# Substitutions in an antibody Fv against a DUF6193 protein

A lone tryptophan sits in a loop at the site studied here, on a DUF6193 family natural product biosynthesis protein from Streptomyces. The site also includes a largely hydrophobic strand and a helix bearing both nonpolar and charged side chains.

Target sequence: HPPMRTREEEWNVILGEYKPPHLPDSRATEEMWRLLSAAYNNPTFRALYPSISTWSLTVSDADSFADIKDELPAVSATSGEYRVLAWPYREGVCLFLTSDPAEAVEFAAELIEARRADTSEGRP

Starting Fv: VH: QVQLVQSGAEVKKPGSSVKVSCKASGGGFSFYFHHWVRQAPGQGLEWIGRILPRYNFINYNQKFKGRATITADKSTSTAYMELSSLRSEDTAVYYCARLDEFDPNDKPYWGQGTLVTVSS VL: QIQLTQSPSSLSASVGDRVTITCSASSSKQLLYWYQQKPGKAPKAWIYYESNLESGVPSRFSGSGSGTDYTLTISSLQPEDFATYYCQQDYLSPVTFGGGTKVEIK

Structure prediction before any mutation:
Amino acid sequence: HPPMRTREEEWNVILGEYKPPHLPDSRATEEMWRLLSAAYNNPTFRALYPSISTWSLTVSDADSFADIKDELPAVSATSGEYRVLAWPYREGVCLFLTSDPAEAVEFAAELIEARRADTSEGRP
Amino acid sequence: QVQLVQSGAEVKKPGSSVKVSCKASGGGFSFYFHHWVRQAPGQGLEWIGRILPRYNFINYNQKFKGRATITADKSTSTAYMELSSLRSEDTAVYYCARLDEFDPNDKPYWGQGTLVTVSS
Amino acid sequence: QIQLTQSPSSLSASVGDRVTITCSASSSKQLLYWYQQKPGKAPKAWIYYESNLESGVPSRFSGSGSGTDYTLTISSLQPEDFATYYCQQDYLSPVTFGGGTKVEIK
Repeated sequence: HPPMRTREEEWNVILGEYKPPHLPDSRATEEMWRLLSAAYNNPTFRALYPSISTWSLTVSDADSFADIKDELPAVSATSGEYRVLAWPYREGVCLFLTSDPAEAVEFAAELIEARRADTSEGRP
Repeated sequence: QVQLVQSGAEVKKPGSSVKVSCKASGGGFSFYFHHWVRQAPGQGLEWIGRILPRYNFINYNQKFKGRATITADKSTSTAYMELSSLRSEDTAVYYCARLDEFDPNDKPYWGQGTLVTVSS
Repeated sequence: QIQLTQSPSSLSASVGDRVTITCSASSSKQLLYWYQQKPGKAPKAWIYYESNLESGVPSRFSGSGSGTDYTLTISSLQPEDFATYYCQQDYLSPVTFGGGTKVEIK
């Protein structure tokens, strides 16, 4: 199936949903906006399709859940803390905890890049 | 219930290598950091490095970079640490551990330790 | 690399004394843990996230602090509290431990 939106379009939609000012004005929405802003400024994240569920940012190499081939780490925002989660969905093992969304994004990006290097190991 | 079981004690000569294994039970092996920590006799704890097997994400204490090699075998839920060019000051108990517990209902787990003695 | 400096390196105290161990970090952003280690045994988790007691840890133990300065306090020292206590951070690589504080009774 062709993507419904490009990656850049998907980022613009999601960023627009959380960008201040917005109503209701909540701490959770502001925390999510800070996370999304940090992620969009990270080249590894920006090259992937974003999705939000239950105050967690996930990224993938596909625009459809059914087409996702590799489960990548997620970053959740809760009560002023940001957690990098070792996805798979059902376990949500926390790998890193910080109050700084940029640090969480950078940690998750390093995991993604290490995974990419590992999966390309067999090329000459 | 998480359990970390390490390979047995070893006696090695200077200049040789040692490879310590750590078999994890309790599931989820690939999704947790597995750390290696050593403790020389009468000394404190010294972090060697860690691996997150799902992502093959490996970090080393700079002191050991070039001598330590950390690997994991996901099919056997076993982490390994190999230390090369052994010296007498490498004599220590080597522990594997799961240290990154961010769930208040979980706790760090430590293996029983593996004594490595380096002597001529 | 975050440096953790524990103080004191050792202490002797009587049963019933209030004992305070400090851990100072070279950087202000930590998730700090405390371990108890008895001779011949692997370290045992004691306090997580600066102040939360692990299951089974007596209420006479407490942890506090944030930023760069952290403490472990034993409100009334007991004979079974003889051990070496280590702080540890798991925020930035590499993971680091403090040098340890050996607590001796009497």

All structures and binding outcomes here are computed, and none has been measured. The prefixes H: and L: mark the binder's heavy and light chains, each numbered sequentially; target residues have no prefix.

Initially, H:Leu52, H:Tyr55 and H:Phe57 of CDR-H2 gather around Leu111 in the helix. H:Phe102 lies along Cys94 to Leu97, while L:Tyr91 and L:Lys29 reach Glu103.

## H:Asn105 to Leu

Against the target, this variant is predicted to perform on par with the starting design. Neither side chain makes a lasting target contact from this CDR-H3 position, and asparagine stays.

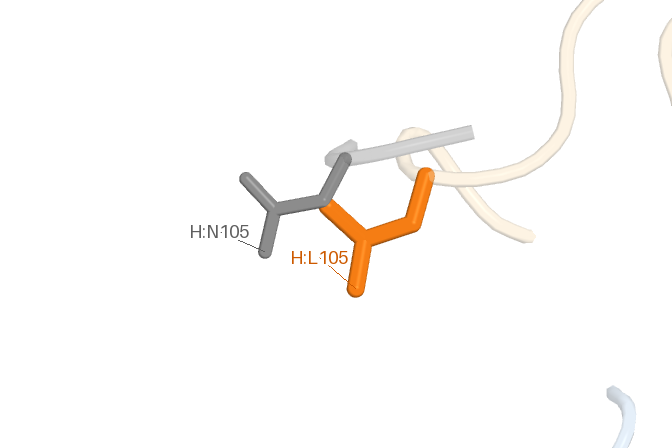
H:Asn105 to Leu, old side chain gray and new orange, with no target residue (blue in other close-ups) near enough to draw. Dashes in these pictures mark polar contacts in a single prediction; only those that persist from model to model count as bonds in the text.

## H:Phe31 to Ser

Judged against the starting design, this variant's modelled hold is firmer. The CDR-H1 phenylalanine rests against Ala86, Pro88 and Val93, whereas serine only grazes that area. Meanwhile, H:Arg54 moves its hydrogen bond from the Glu71 backbone to the Trp87 backbone, and H:Tyr55 gains one to the Glu71 backbone. Removing the ring may let CDR-H2 settle more favorably. Serine is carried forward.

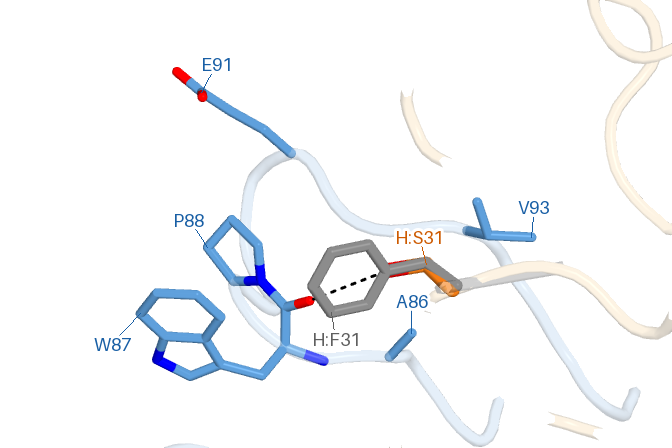
H:Phe31 to Ser, beside Ala86, Trp87, Pro88 and Val93.

## H:Phe33 to Tyr and L:Leu92 to Met

With these substitutions, the binder is expected to bind less tightly than the best design so far. Tyrosine adds a hydrogen bond to the Leu95 backbone but gives up packing against Phe107, and methionine newly reaches Phe96. The lost aromatic contact may outweigh the gains, although either change could be responsible. Neither is kept.

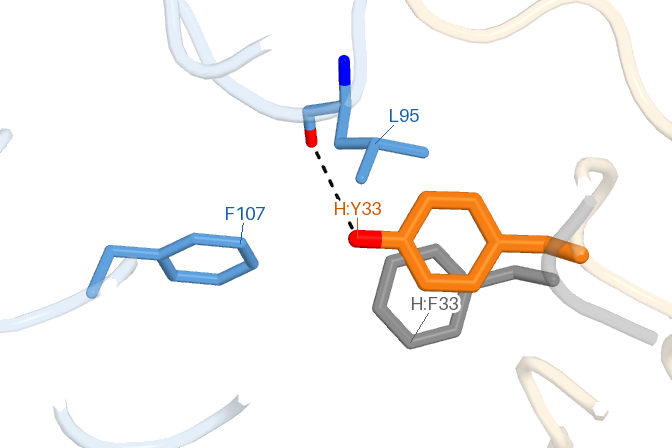
H:Phe33 to Tyr, with Leu95 and Phe107.

## H:Tyr32 to His and H:Tyr55 to Arg

This variant is predicted to perform far worse than the best design so far, and no reliable complex emerges. H:Tyr32 normally touches Val93, while H:Tyr55 nestles among Leu72, Pro73, Leu111 and Arg115. Arginine plausibly suits that partly nonpolar, already positive setting poorly, but its effect is not isolated.

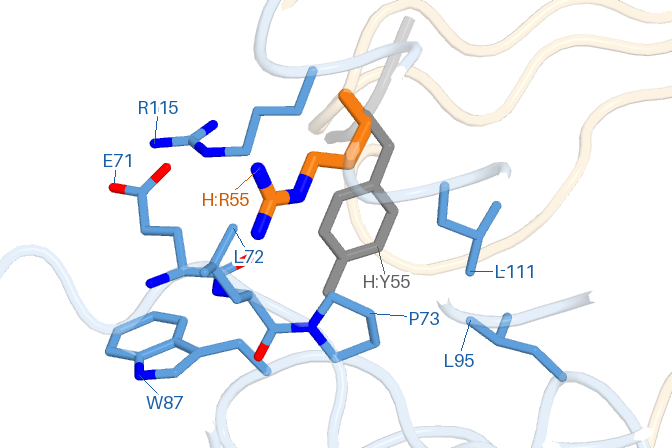
H:Tyr55 to Arg, laid onto the earlier pose near Pro73, Leu111 and Arg115.

## H:Phe33 to Ile

Judged against the best design so far, this variant's computed hold is far looser. Its placement is uncertain. Isoleucine is hydrophobic too, but shorter and branched, so bridging Leu95 and Phe107 probably depends on the flat ring's reach.

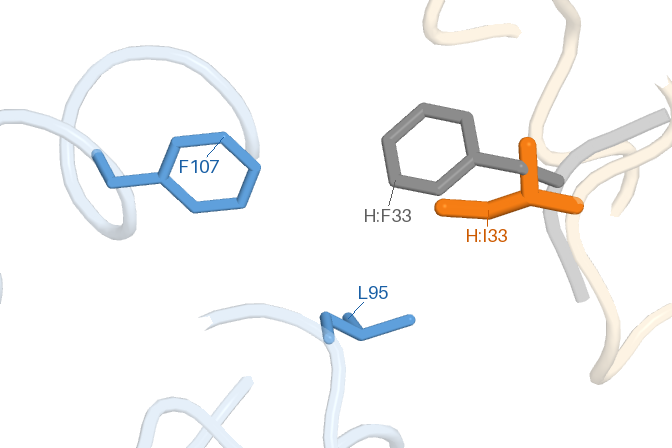
H:Phe33 to Ile, overlaid on the earlier pose with Leu95 and Phe107.

## H:Arg54 to Tyr

With this substitution, the binder is expected to bind less tightly. Tyrosine keeps the packing against Trp87 and the main-chain hydrogen bond to Arg115, and trades a hydrogen bond to the Trp87 backbone for one to Glu71. It also adds packing, so the contacts do not readily explain the decline.

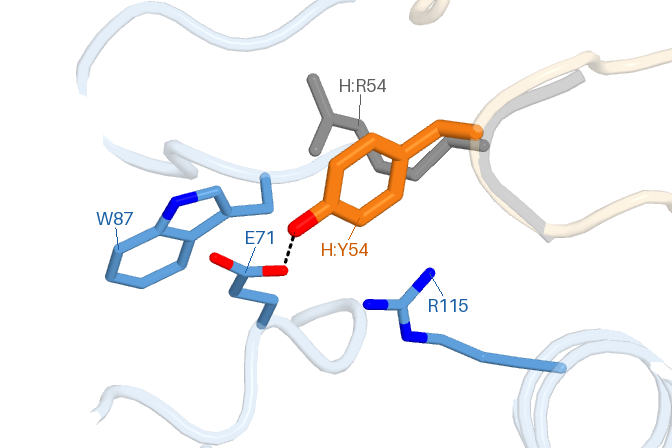
H:Arg54 to Tyr, among Glu71, Trp87 and Arg115.

## H:Leu52 to Phe

Against the target, this variant is predicted to perform far worse than the best design so far. Leucine fits against Leu95 and Leu111, between strand and helix. Phenylalanine yields no dependable binding geometry, which suggests that the space cannot take a larger, rigid side chain.

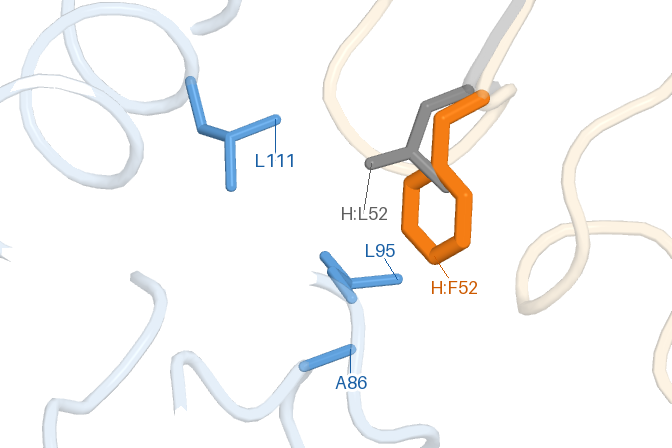
H:Leu52 to Phe, with Ala86, Leu95 and Leu111.

## H:Asp106 to Thr and L:Leu92 to Gln

This variant's modelled hold is neither firmer nor looser than that of the best design so far. H:Asp106 only brushes Val93, and neither new residue steadily engages the target. The salt bridge from L:Lys29 to Glu103 disappears without evident cost, so it may contribute little. The pair is not adopted.

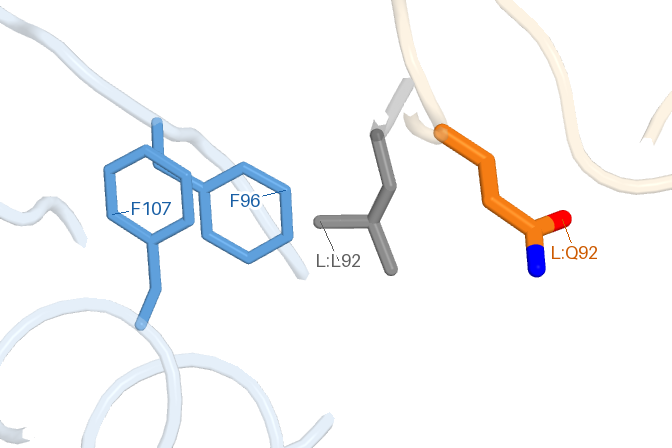
L:Leu92 to Gln, with Phe96 and Phe107.

## H:Tyr55 to Phe and H:Asn56 to Asp

With this pair, the binder is expected to bind far less tightly. Phenylalanine, lacking the hydroxyl, loses the hydrogen bonds to the Glu71 and Trp87 backbones. Aspartate gives up a hydrogen bond to Arg123 and puts negative charge beside Asp118. The binder shifts, and H:Arg54 loses its bonds to Trp87 and Arg115. Both lost anchoring and repulsion may contribute.

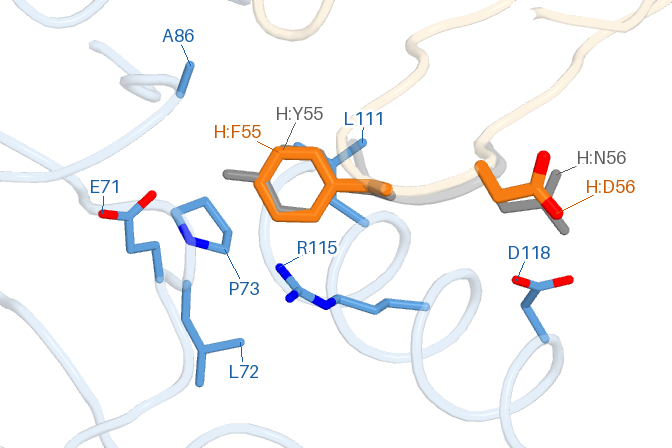
H:Tyr55 to Phe and H:Asn56 to Asp, near Glu71, Pro73, Arg115 and Asp118.

## H:Tyr55 to Phe and H:Phe57 to Tyr

This variant is predicted to perform far worse than the best design so far and cannot be placed with confidence. One hydroxyl leaves H:Tyr55, and another appears on the ring facing Glu110, Leu111 and Ala114. The removal, shared with the previous variant, is the likelier cause.

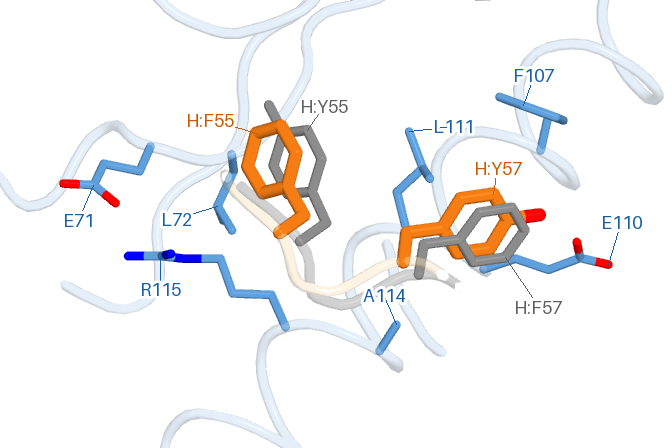
H:Tyr55 to Phe and H:Phe57 to Tyr, laid onto the earlier pose near Glu71, Glu110, Leu111 and Arg115.

## L:Gln30 to Ser and L:Leu92 to Gly

Judged against the best design so far, this variant's computed hold is firmer. Neither original residue has a steady target contact; serine has none either, and glycine merely skims Phe96. Direct contacts leave the gain unexplained, though smaller residues might help the light-chain loops settle. Both are carried forward.

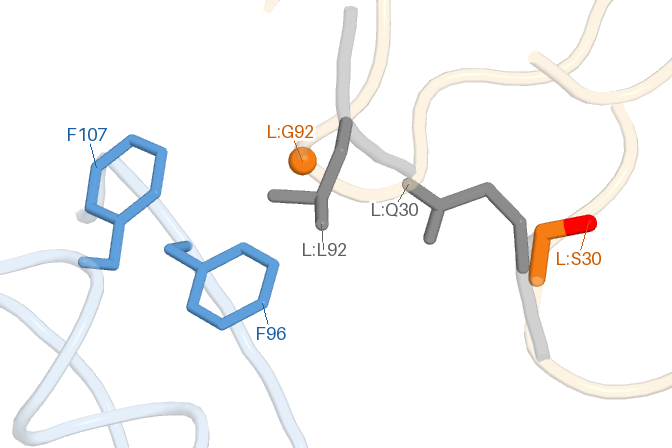
L:Gln30 to Ser and L:Leu92 to Gly, with Phe96 and Phe107.

## H:Tyr55 to Phe and H:Phe102 to Gln

With these substitutions, the binder is expected to bind far less tightly. The H:Tyr55 bonds to Glu71 and Trp87 vanish again, and H:Ser31 and H:Arg54 also release the Trp87 backbone. Polar glutamine makes only glancing contact with the strand that H:Phe102 covers. Two parts of the interface probably weaken together.

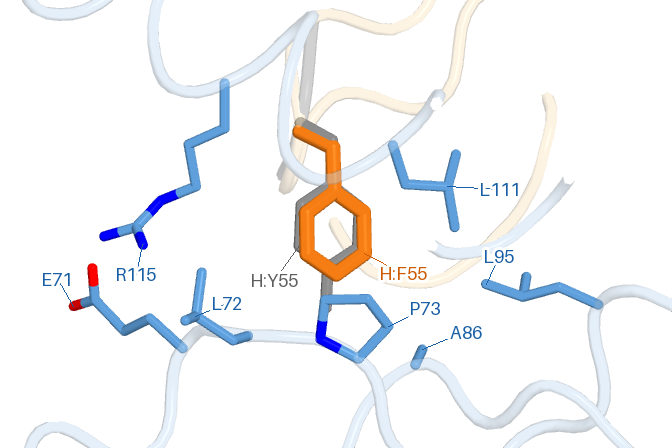
H:Tyr55 to Phe, among Glu71, Leu72, Pro73, Leu111 and Arg115.

## H:Arg54 to Tyr and H:Tyr55 to Asp

Against the target, this variant is predicted to perform far worse than the best design so far, with no trustworthy bound structure. The first substitution is already unfavorable alone. Aspartate probably compounds it, being too short to replace H:Tyr55 and bringing charge toward Leu72, Pro73 and Leu111.

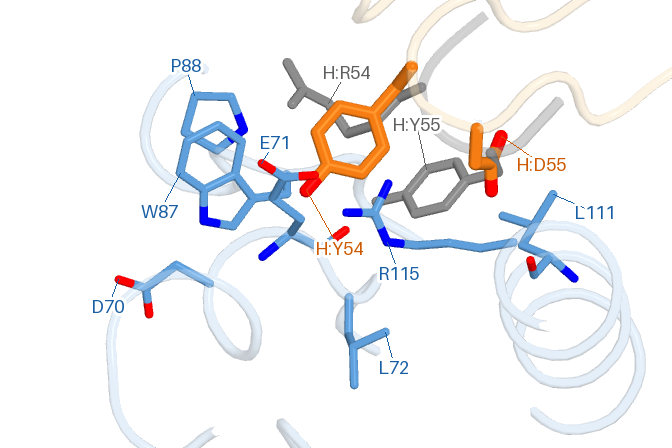
H:Arg54 to Tyr and H:Tyr55 to Asp, overlaid on the earlier pose near Asp70, Glu71, Trp87 and Arg115.

## H:Arg54 to Glu and H:Phe57 to Val

Compared with the best design so far, this variant's modelled hold is far looser, and its orientation is unresolved. Glutamate may be repelled by Asp70 and Glu71, while valine probably cannot span Glu110, Leu111 and Ala114 as a ring does. Their effects cannot be separated.

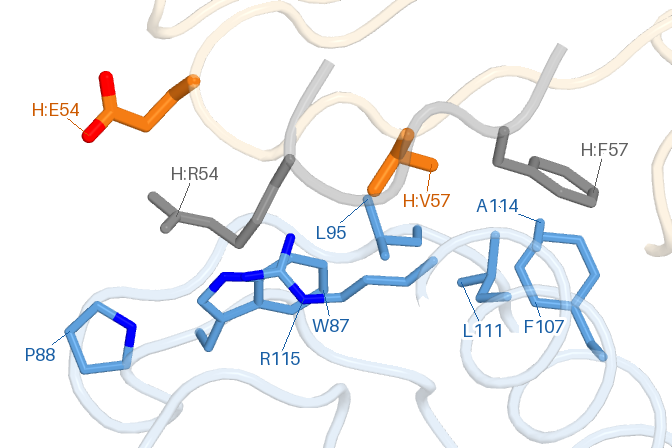
H:Arg54 to Glu and H:Phe57 to Val, with Trp87, Phe107, Leu111, Ala114 and Arg115.

## H:Arg54 to Leu and H:Phe57 to Tyr

With this pair, the binder is expected to bind more tightly. Leucine leaves Trp87 to lean on Glu71, retaining the main-chain bond to Arg115, and H:Ser31 loses its bond to the Trp87 backbone. Tyrosine preserves the helix contacts, adds Phe107 and hydrogen-bonds to Glu110. These additions may outweigh the losses, but neither substitution is tested alone. Both are kept.

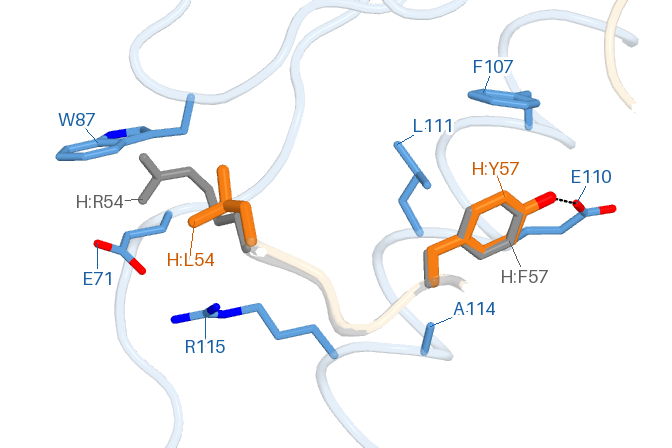
H:Arg54 to Leu and H:Phe57 to Tyr, with Glu71, Trp87, Phe107, Glu110 and Arg115.

## The resulting design

The best design overall: VH: QVQLVQSGAEVKKPGSSVKVSCKASGGGFSSYFHHWVRQAPGQGLEWIGRILPLYNYINYNQKFKGRATITADKSTSTAYMELSSLRSEDTAVYYCARLDEFDPNDKPYWGQGTLVTVSS VL: QIQLTQSPSSLSASVGDRVTITCSASSSKSLLYWYQQKPGKAPKAWIYYESNLESGVPSRFSGSGSGTDYTLTISSLQPEDFATYYCQQDYGSPVTFGGGTKVEIK

It carries H:Ser31, H:Leu54, H:Tyr57, L:Ser30 and L:Gly92. Its interface is confidently modelled, and it is predicted to bind far better than the starting Fv.

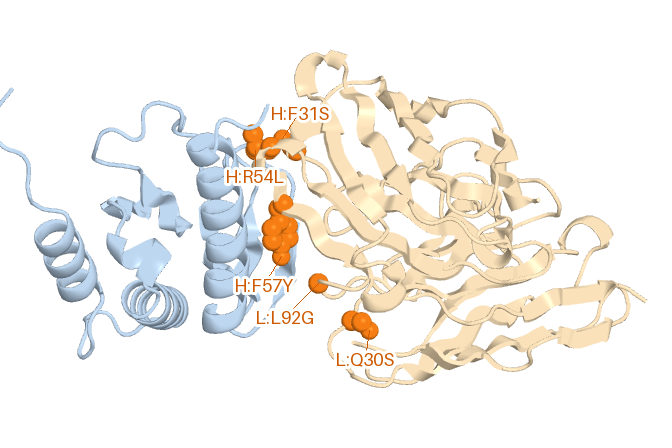
The whole final complex, target pale blue and binder pale orange, with side chains that differ from the start as orange spheres.

## What this target wants from a binder

The predictions favor closely fitted nonpolar side chains across the strand and helix: phenylalanine at H:33 against Leu95 and Phe107, and leucine at H:52 against Leu95 and Leu111. H:Phe102 and L:Tyr91 supply further aromatic cover for the strand, though their individual contributions are untested.

In CDR-H2, they favor tyrosine at H:55, which combines ring packing with hydrogen bonds to the Glu71 and Trp87 backbones. Every variant replacing it fares far worse, although each carries a second change. Tyrosine at H:57, reaching Glu110, is favored together with leucine at H:54. Small residues are preferred at H:31 and, as a pair, at L:30 and L:92.

The predictions argue against isoleucine at H:33, phenylalanine at H:52 and tyrosine at H:54. More tentatively, they discourage acidic residues from H:54 to H:56, where the target already presents Asp70, Glu71 and Asp118.